The starting design is a 74-residue helical minibinder that lays its first two helices across a largely acidic face of a DUF4274 domain-containing protein from Microbacterium. All complexes here are modeled, and every binding outcome is a prediction drawn from them, not a measurement.

Target: MGTPGTVLPDADEVALWNLMSEHNWDDGFAVPLAVAQHAHCDRALALRLFWELDDAARIHLSDEENALREQYSAEAAYEPKKFEHIVAYATILTTRLRRGDYPDGANEYDTGYMAIDLPDQTERQRKLRELRTARARQKYDDAFLRPALNAD

Starting binder: MSSSRPSRRELNRAAREVRREMREIVRAHKGNERAAEIYFAARERLREAVKNNASIEELLEILESYRRAMARVQ

Folding the sequences together gives this model.
């Protein structure tokens, strides 16, 4: 078996989801980058990872490196190898999500945006979700807002 | 009565918020080498705490100690 933190090439999307749940982010972004590039990373996991990014990195989608350099200025100045992984990770994740390049899989992730017919959803809850979606669209493409939920 | 230990997901979420605040503070000291040293030392304390399944209270203690150290930076 590989060492702890190694990303196996044949890991399925559930294994990747669990790996990222256990990942210590202070070990850096090399493993997250490998997961974001992994053939079996599904859209749900990619969405989870996107929404786990710091606010500045998410908001500045067209200017990710400048936003990241500002947000991670100490790393950019004093740990440039780690900073390179942060930039590559955020760039690949956002680019692939925007293009629809991540496959559907077994994982699910509800972003909390865009209307879906949910069991037990009240009219008030649906309206609030629609209002949150309208505000979020001022900042984010729908590719980041659309939930990854399995149909019944 | 005792609080339950956080799940790995809860711990990672708390650590993310602590890291975000640590970055906000060190960013206010851009170019200051001493501030950067304090920041990276605190990040290493956080890394070890998460590796050892620390409580959320321990993460907050790391953050508070960091805030005090950064408040003394000229």
């Amino acid at each position: 078996m590989g060492t702890p933190g190694t990303v196996l090439p044949d890991a399925d999307e559930v294994a990747l989801w669990n790996l990222m749940s256990e990942h210590n982010w202070d070990d850096g972004f090399a493993v997250p980058l490998a997961v974001a590039q992994h053939a079996h990373c599904d859209r749900a996991l990619a969405l989870r990872l996107f929404w786990e990014l710091d606010d500045a990195a998410r908001i500045h989608l067209s200017d990710e490196e400048n936003a990241l350099r500002e947000q991670y200025s100490a790393e950019a100045a004093y740990e440039p190898k780690k900073f390179e992984h942060i930039v590559a990770y955020a760039t690949i994740l956002t680019t692939r999500l925007r293009r629809g390049d991540y496959p559907d899989g077994a994982n699910e992730y509800d972003t909390g945006y865009m209307a879906i017919d949910l069991p037990d959803q009240t009219e008030r809850q649906r309206k609030l979700r629609e209002l949150r979606t309208a505000r979020a669209r001022q900042k984010y493409d729908d590719a980041f807002l659309r939930p990854a939920l399995n149909a019944d | 009565m005792s609080s339950s230990r956080p799940s790995r997901r809860e711990l990672n979420r708390a650590a993310r918020e602590v890291r975000r605040e640590m970055r906000e503070i060190v960013r206010a000291h851009k170019g200051n080498e001493r501030a950067a040293e304090i920041y990276f030392a605190a990040r290493e304390r956080l890394r070890e705490a998460v590796k050892n399944n620390a409580s959320i209270e321990e993460l907050l203690e790391i953050l508070e100690s960091y805030r005090r150290a950064m408040a003394r930076v000229q």

Along binder helix 1, Arg8, Arg19 and Arg23 form salt bridges with target Glu22, Asp26 and Asp54, respectively. Helix 2 sets Ala36, Tyr39 and Phe40 against the target helix that carries Ala74, Glu75, Tyr78 and Glu79. Farther along, binder Arg43 pairs with target Asp26 and Glu75, and binder Arg47 with target Asp27. This design is the first reference, the running best on which each variant is built and against which it is judged.

F40E puts a carboxylate in place of the ring that rests against target Ala74, Glu75, Tyr78 and Glu79. It is expected to reduce affinity sharply. The binder has no reliable placement, probably because a broad packing surface is gone and a negative charge now faces two glutamates.

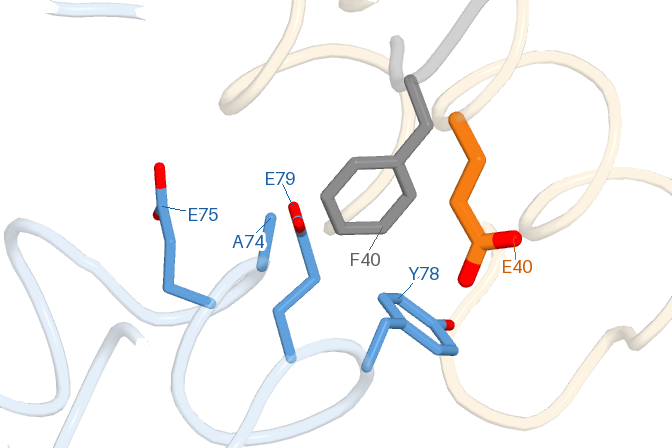
F40E beside target Ala74, Glu75, Tyr78 and Glu79, with the old side chain gray, the new one orange and target residues blue. These views use one predicted model apiece and draw its polar contacts as dashes; the text follows the consensus of the predictions, so the two can differ.

N12Q lengthens a helix 1 amide that hydrogen-bonds to the backbone of target Ser21 and His23. This replacement is expected to enhance affinity, and the variant becomes the reference. Gln12 keeps both bonds. Elsewhere, binder Val26 settles against target Ala74, and binder Arg43 trades its salt bridge with target Asp26 for one with Glu79. The extra reach may let the binder seat a little differently.

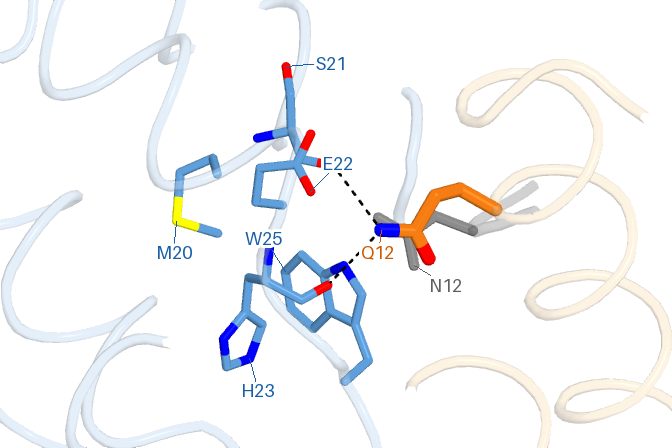
N12Q with target Ser21, Glu22 and His23.

Binder Tyr39 lies against target Ala74 and Glu75 and hydrogen-bonds to the latter; Y39R makes it an arginine. Affinity is expected to fall steeply, and the model cannot dock the variant with confidence. Although arginine complements glutamate in charge, it presumably cannot reproduce the ring's fit.

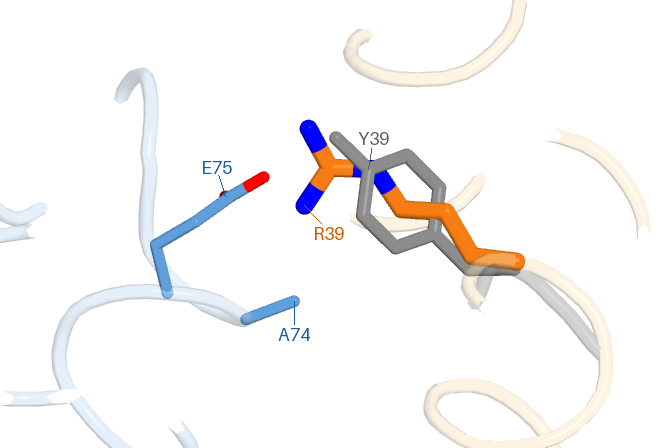
Y39R laid onto the earlier design's pose, with target Ala74 and Glu75.

R27A trims a helix 1 arginine that leans on target Glu70 and hydrogen-bonds to Gln71. The change is expected to enhance affinity, so the reference now carries N12Q+R27A. Ala27 only grazes target Glu70 and Ser73, and the contacts do not explain the gain. Perhaps holding a long, flexible side chain here costs more than it returns.

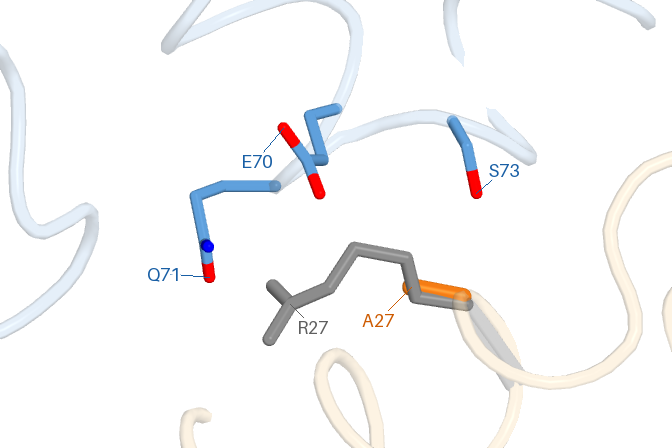
R27A with target Glu70, Gln71 and Ser73.

E37R reverses the charge of a helix 2 residue that has no persistent target contact. Expected affinity is about the same, and the reference stands. Arg37 finds no partner either, while small shifts elsewhere may offset one another: binder Glu33 meets target Tyr78, but binder Gln12 loses a backbone bond it makes to target Glu22 in the reference, and binder Arg19 leaves target Trp25.

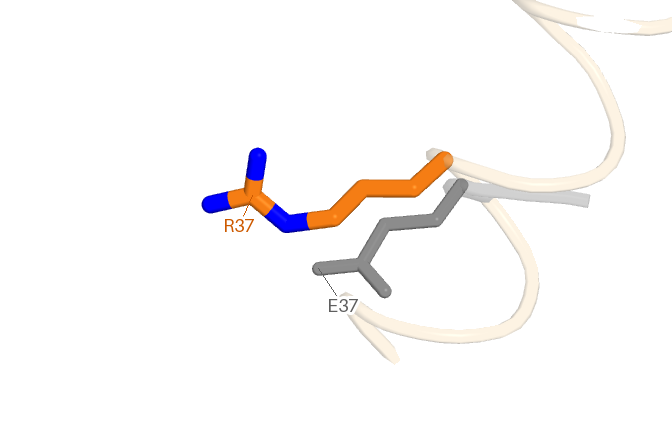
E37R, with no target residue near enough to draw.

E48Q neutralizes another helix 2 glutamate that stays clear of the target. It is expected to leave affinity essentially unchanged and is not kept. The glutamine is equally unengaged, which suggests that shedding negative charge away from the interface does little.

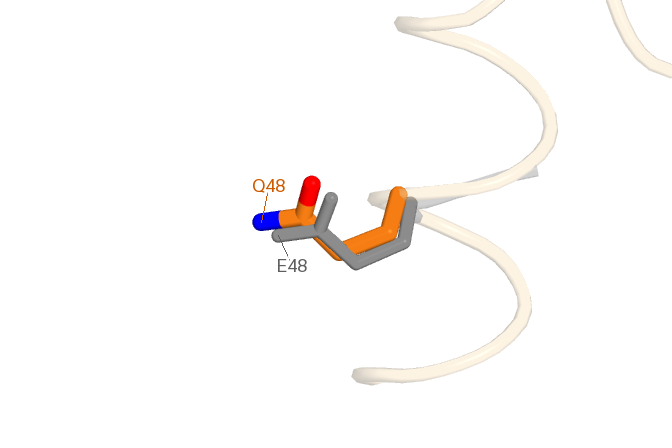
E48Q, with no target residue close by.

On helix 3, S65A removes the hydroxyl from a serine outside the interface. No real change in affinity is expected, and serine stays. Alanine generally favors helices, but here it adds no contact with the target.

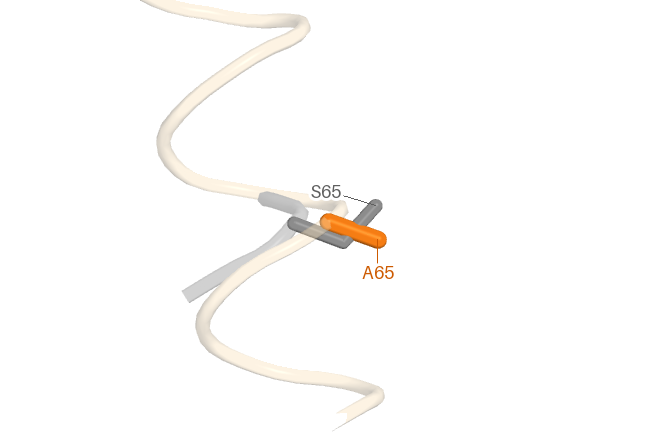
S65A, with no target residue within drawing range.

Y39N exchanges the binder tyrosine over target Ala74 and Glu75 for a small amide. This is expected to reduce affinity greatly, and no dependable binding mode emerges. Asparagine and arginine can both donate hydrogen bonds, so tyrosine's value likely lies in combining a flat packing surface with a donor at the proper distance.

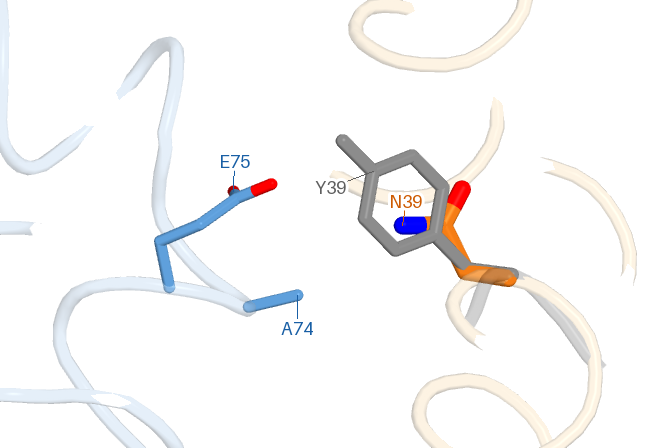
Y39N superimposed on the earlier design's pose, beside target Ala74 and Glu75.

R23E reverses the charge of a helix 1 arginine that, in the reference, rests on target Tyr72. A large reduction in affinity is expected. The binder's position becomes uncertain, plausibly because the shorter side chain covers the ring poorly and brings negative charge near target Asp54, the arginine's partner in the starting design.

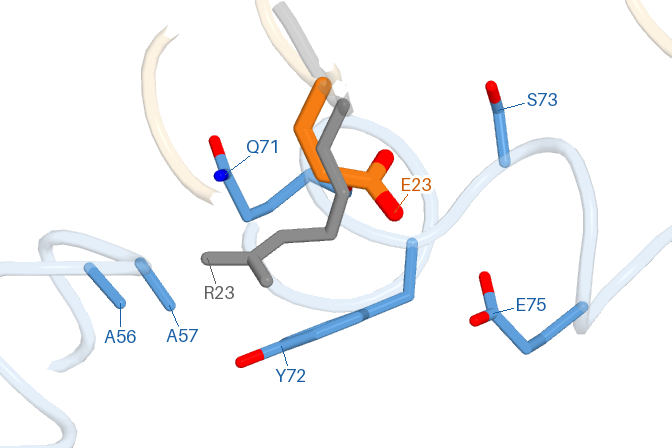
R23E with target Gln71, Tyr72, Ser73 and Glu75.

Binder Arg47, on helix 2, lies across target Asp26, forms a salt bridge with Asp27 and makes a backbone hydrogen bond with Asn24. Replacing it in R47Y is expected to reduce affinity. Tyrosine keeps the backbone bond and contacts all three target residues, but the salt bridge is gone, which is the likely cost. Binder Gln12 and Arg19 also lose their respective contacts with target Glu22 and Trp25.

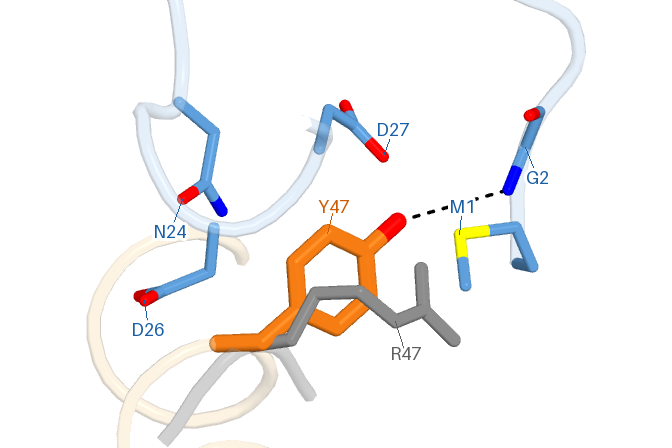
R47Y with target Asn24, Asp26 and Asp27.

R23H offers target Tyr72 a small aromatic ring in place of the binder arginine that lies against it. The replacement is expected to reduce affinity severely, and the complex has no well-defined arrangement. Since histidine is mostly neutral, repulsion alone cannot account for both variants here; arginine's length, its positive charge or both seem to matter.

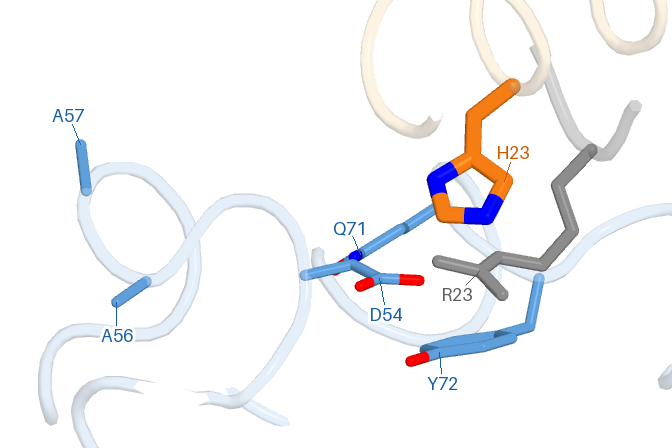
R23H with target Asp54, Gln71 and Tyr72.

R47Q substitutes a neutral amide for the binder arginine that engages target Asn24, Asp26 and Asp27. Expected affinity drops far below that of the reference. Gln47 still touches Asp26 and hydrogen-bonds to Asp27, but the backbone bond with Asn24 disappears. A neutral hydrogen bond appears to be a poor substitute for the charge pair.

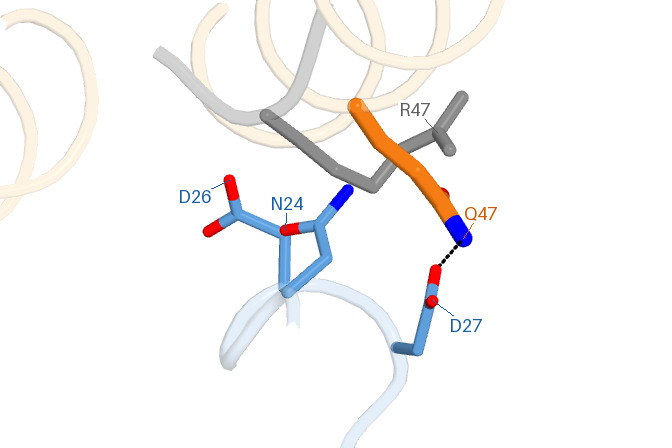
R47Q beside target Asn24, Asp26 and Asp27.

E33Y places an aromatic ring early in helix 2, where the glutamate just brushes target Tyr78. Affinity is expected to hold about level, so the reference is retained. Tyr33 does pack against Tyr78, and binder Arg23 gains a hydrogen bond to the backbone of target Gln71. These additions may be too peripheral to count for much.

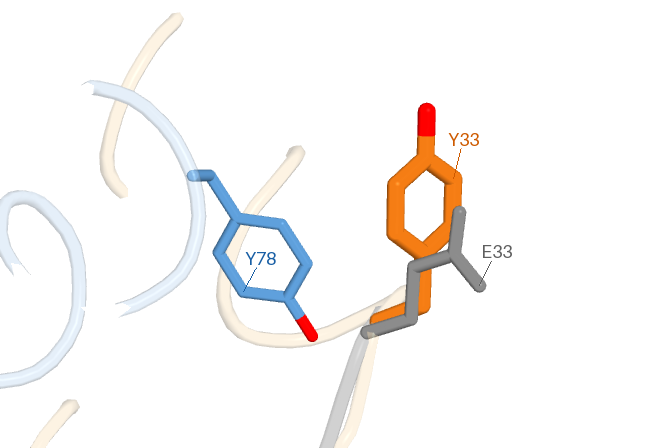
E33Y with target Tyr78.

V50L enlarges the helix 2 side chain that sits against target Asn24. It is expected neither to enhance nor to reduce affinity appreciably, and is not carried forward. Leucine makes the same contact, so the site seems to tolerate extra bulk without rewarding it.

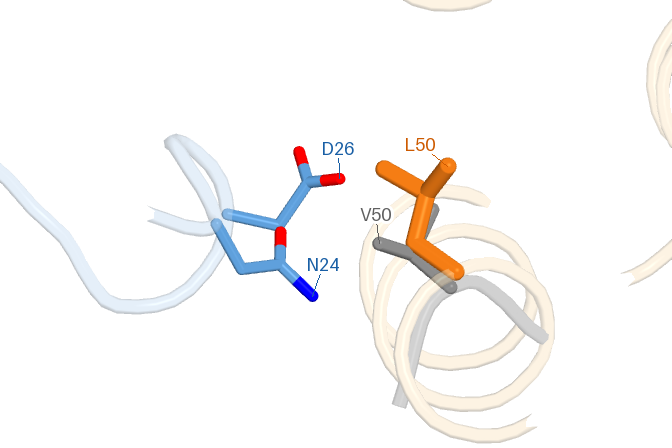
V50L with target Asn24 and Asp26.

Q12L removes the binder amide that, in the reference, hydrogen-bonds to the backbone of target Ser21, Glu22 and His23. Little difference in affinity is expected, and glutamine remains. Leu12 lies against target Glu22 instead, while binder Glu33 closes on target Tyr78. Packing apparently makes up for the lost bonds, so they do not look indispensable.

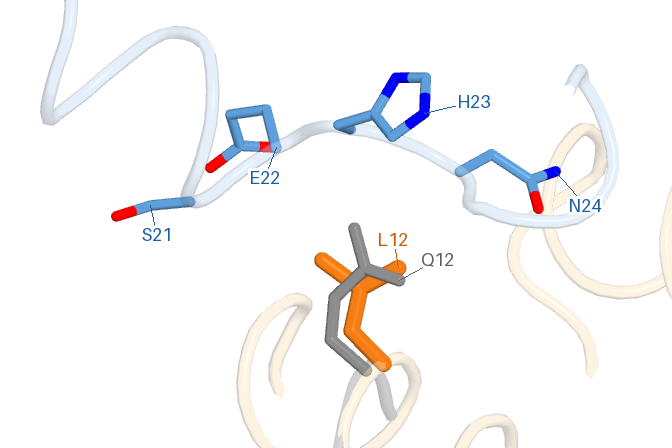
Q12L with target Ser21, Glu22, His23 and Asn24.

R47F brings a nonpolar ring to the binder position that bridges to target Asp27 and contacts Asn24 and Asp26. It is expected to reduce affinity heavily. Like tyrosine, phenylalanine preserves the backbone bond and touches all three residues, again pointing to the missing charge. Tyrosine's hydroxyl may suit this polar patch better, though the contacts do not explain its milder penalty.

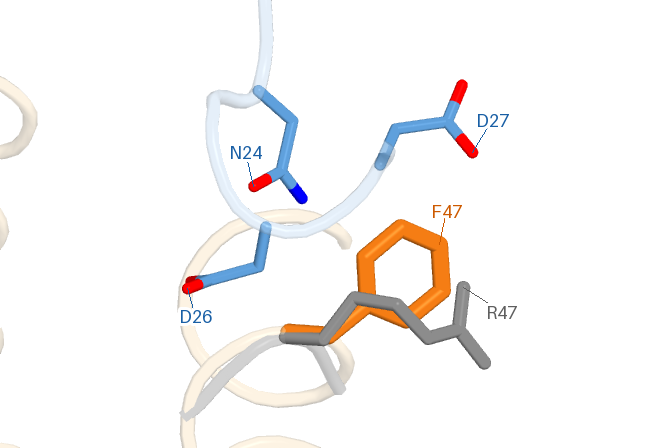
R47F next to target Asn24, Asp26 and Asp27.

R19L puts a branched hydrophobe on helix 1, where the arginine lies along target Trp25 and Asp26 and forms a salt bridge with the aspartate. The expected result is a major reduction in affinity. Leu19 scarcely reaches Asp26, and binder Val26 comes away from target Ala74. Leucine seems to lack both the reach and the charge this site calls for.

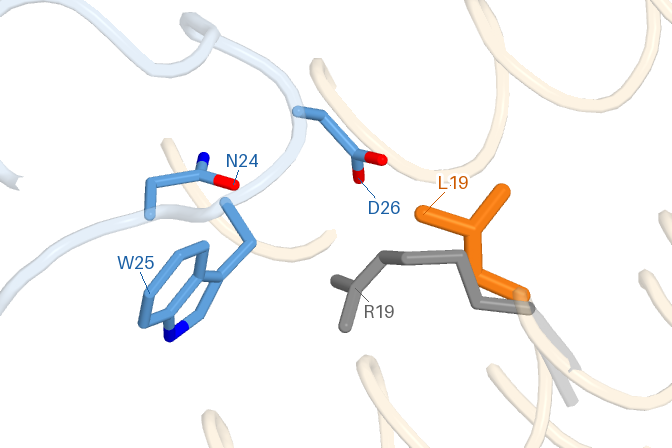
R19L with target Asn24, Trp25 and Asp26.

The best design overall is N12Q+R27A. Its interface is modeled with confidence, and together the two replacements are expected to enhance affinity greatly over the start.

Final binder: MSSSRPSRRELQRAAREVRREMREIVAAHKGNERAAEIYFAARERLREAVKNNASIEELLEILESYRRAMARVQ

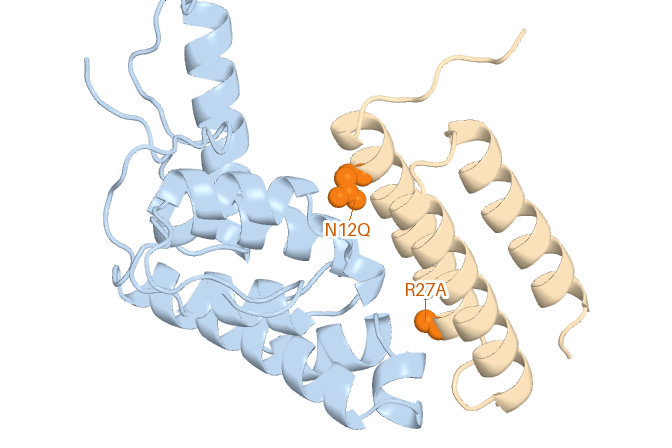
The final complex, with the target pale blue, the binder pale orange and the side chains changed by N12Q+R27A as orange spheres.

Against this target, the predictions favor long, positive side chains at specific sites: binder Arg19 at target Trp25 and Asp26, binder Arg47 at target Asp27, and binder Arg23 on target Tyr72. They also favor aromatic rings at binder positions 39 and 40, with tyrosine bonding to target Glu75 and phenylalanine covering target Ala74, Tyr78 and Glu79. Binder Arg8 and Arg43 add salt bridges, and Val26, Ala36 and Leu46 add packing, though no variant tests them.

Elsewhere on the binder, position 12 does better with glutamine than asparagine and about as well with leucine, position 27 prefers alanine to arginine, and position 50 accepts valine or leucine. The replacements tried at 33, 37, 48 and 65 make little predicted difference. The changes to avoid are turning the central aromatics into charged or small polar residues, placing carboxylates against the target's acidic patches, and giving up Arg19, Arg23 or Arg47 for a neutral side chain, even one that still touches the target.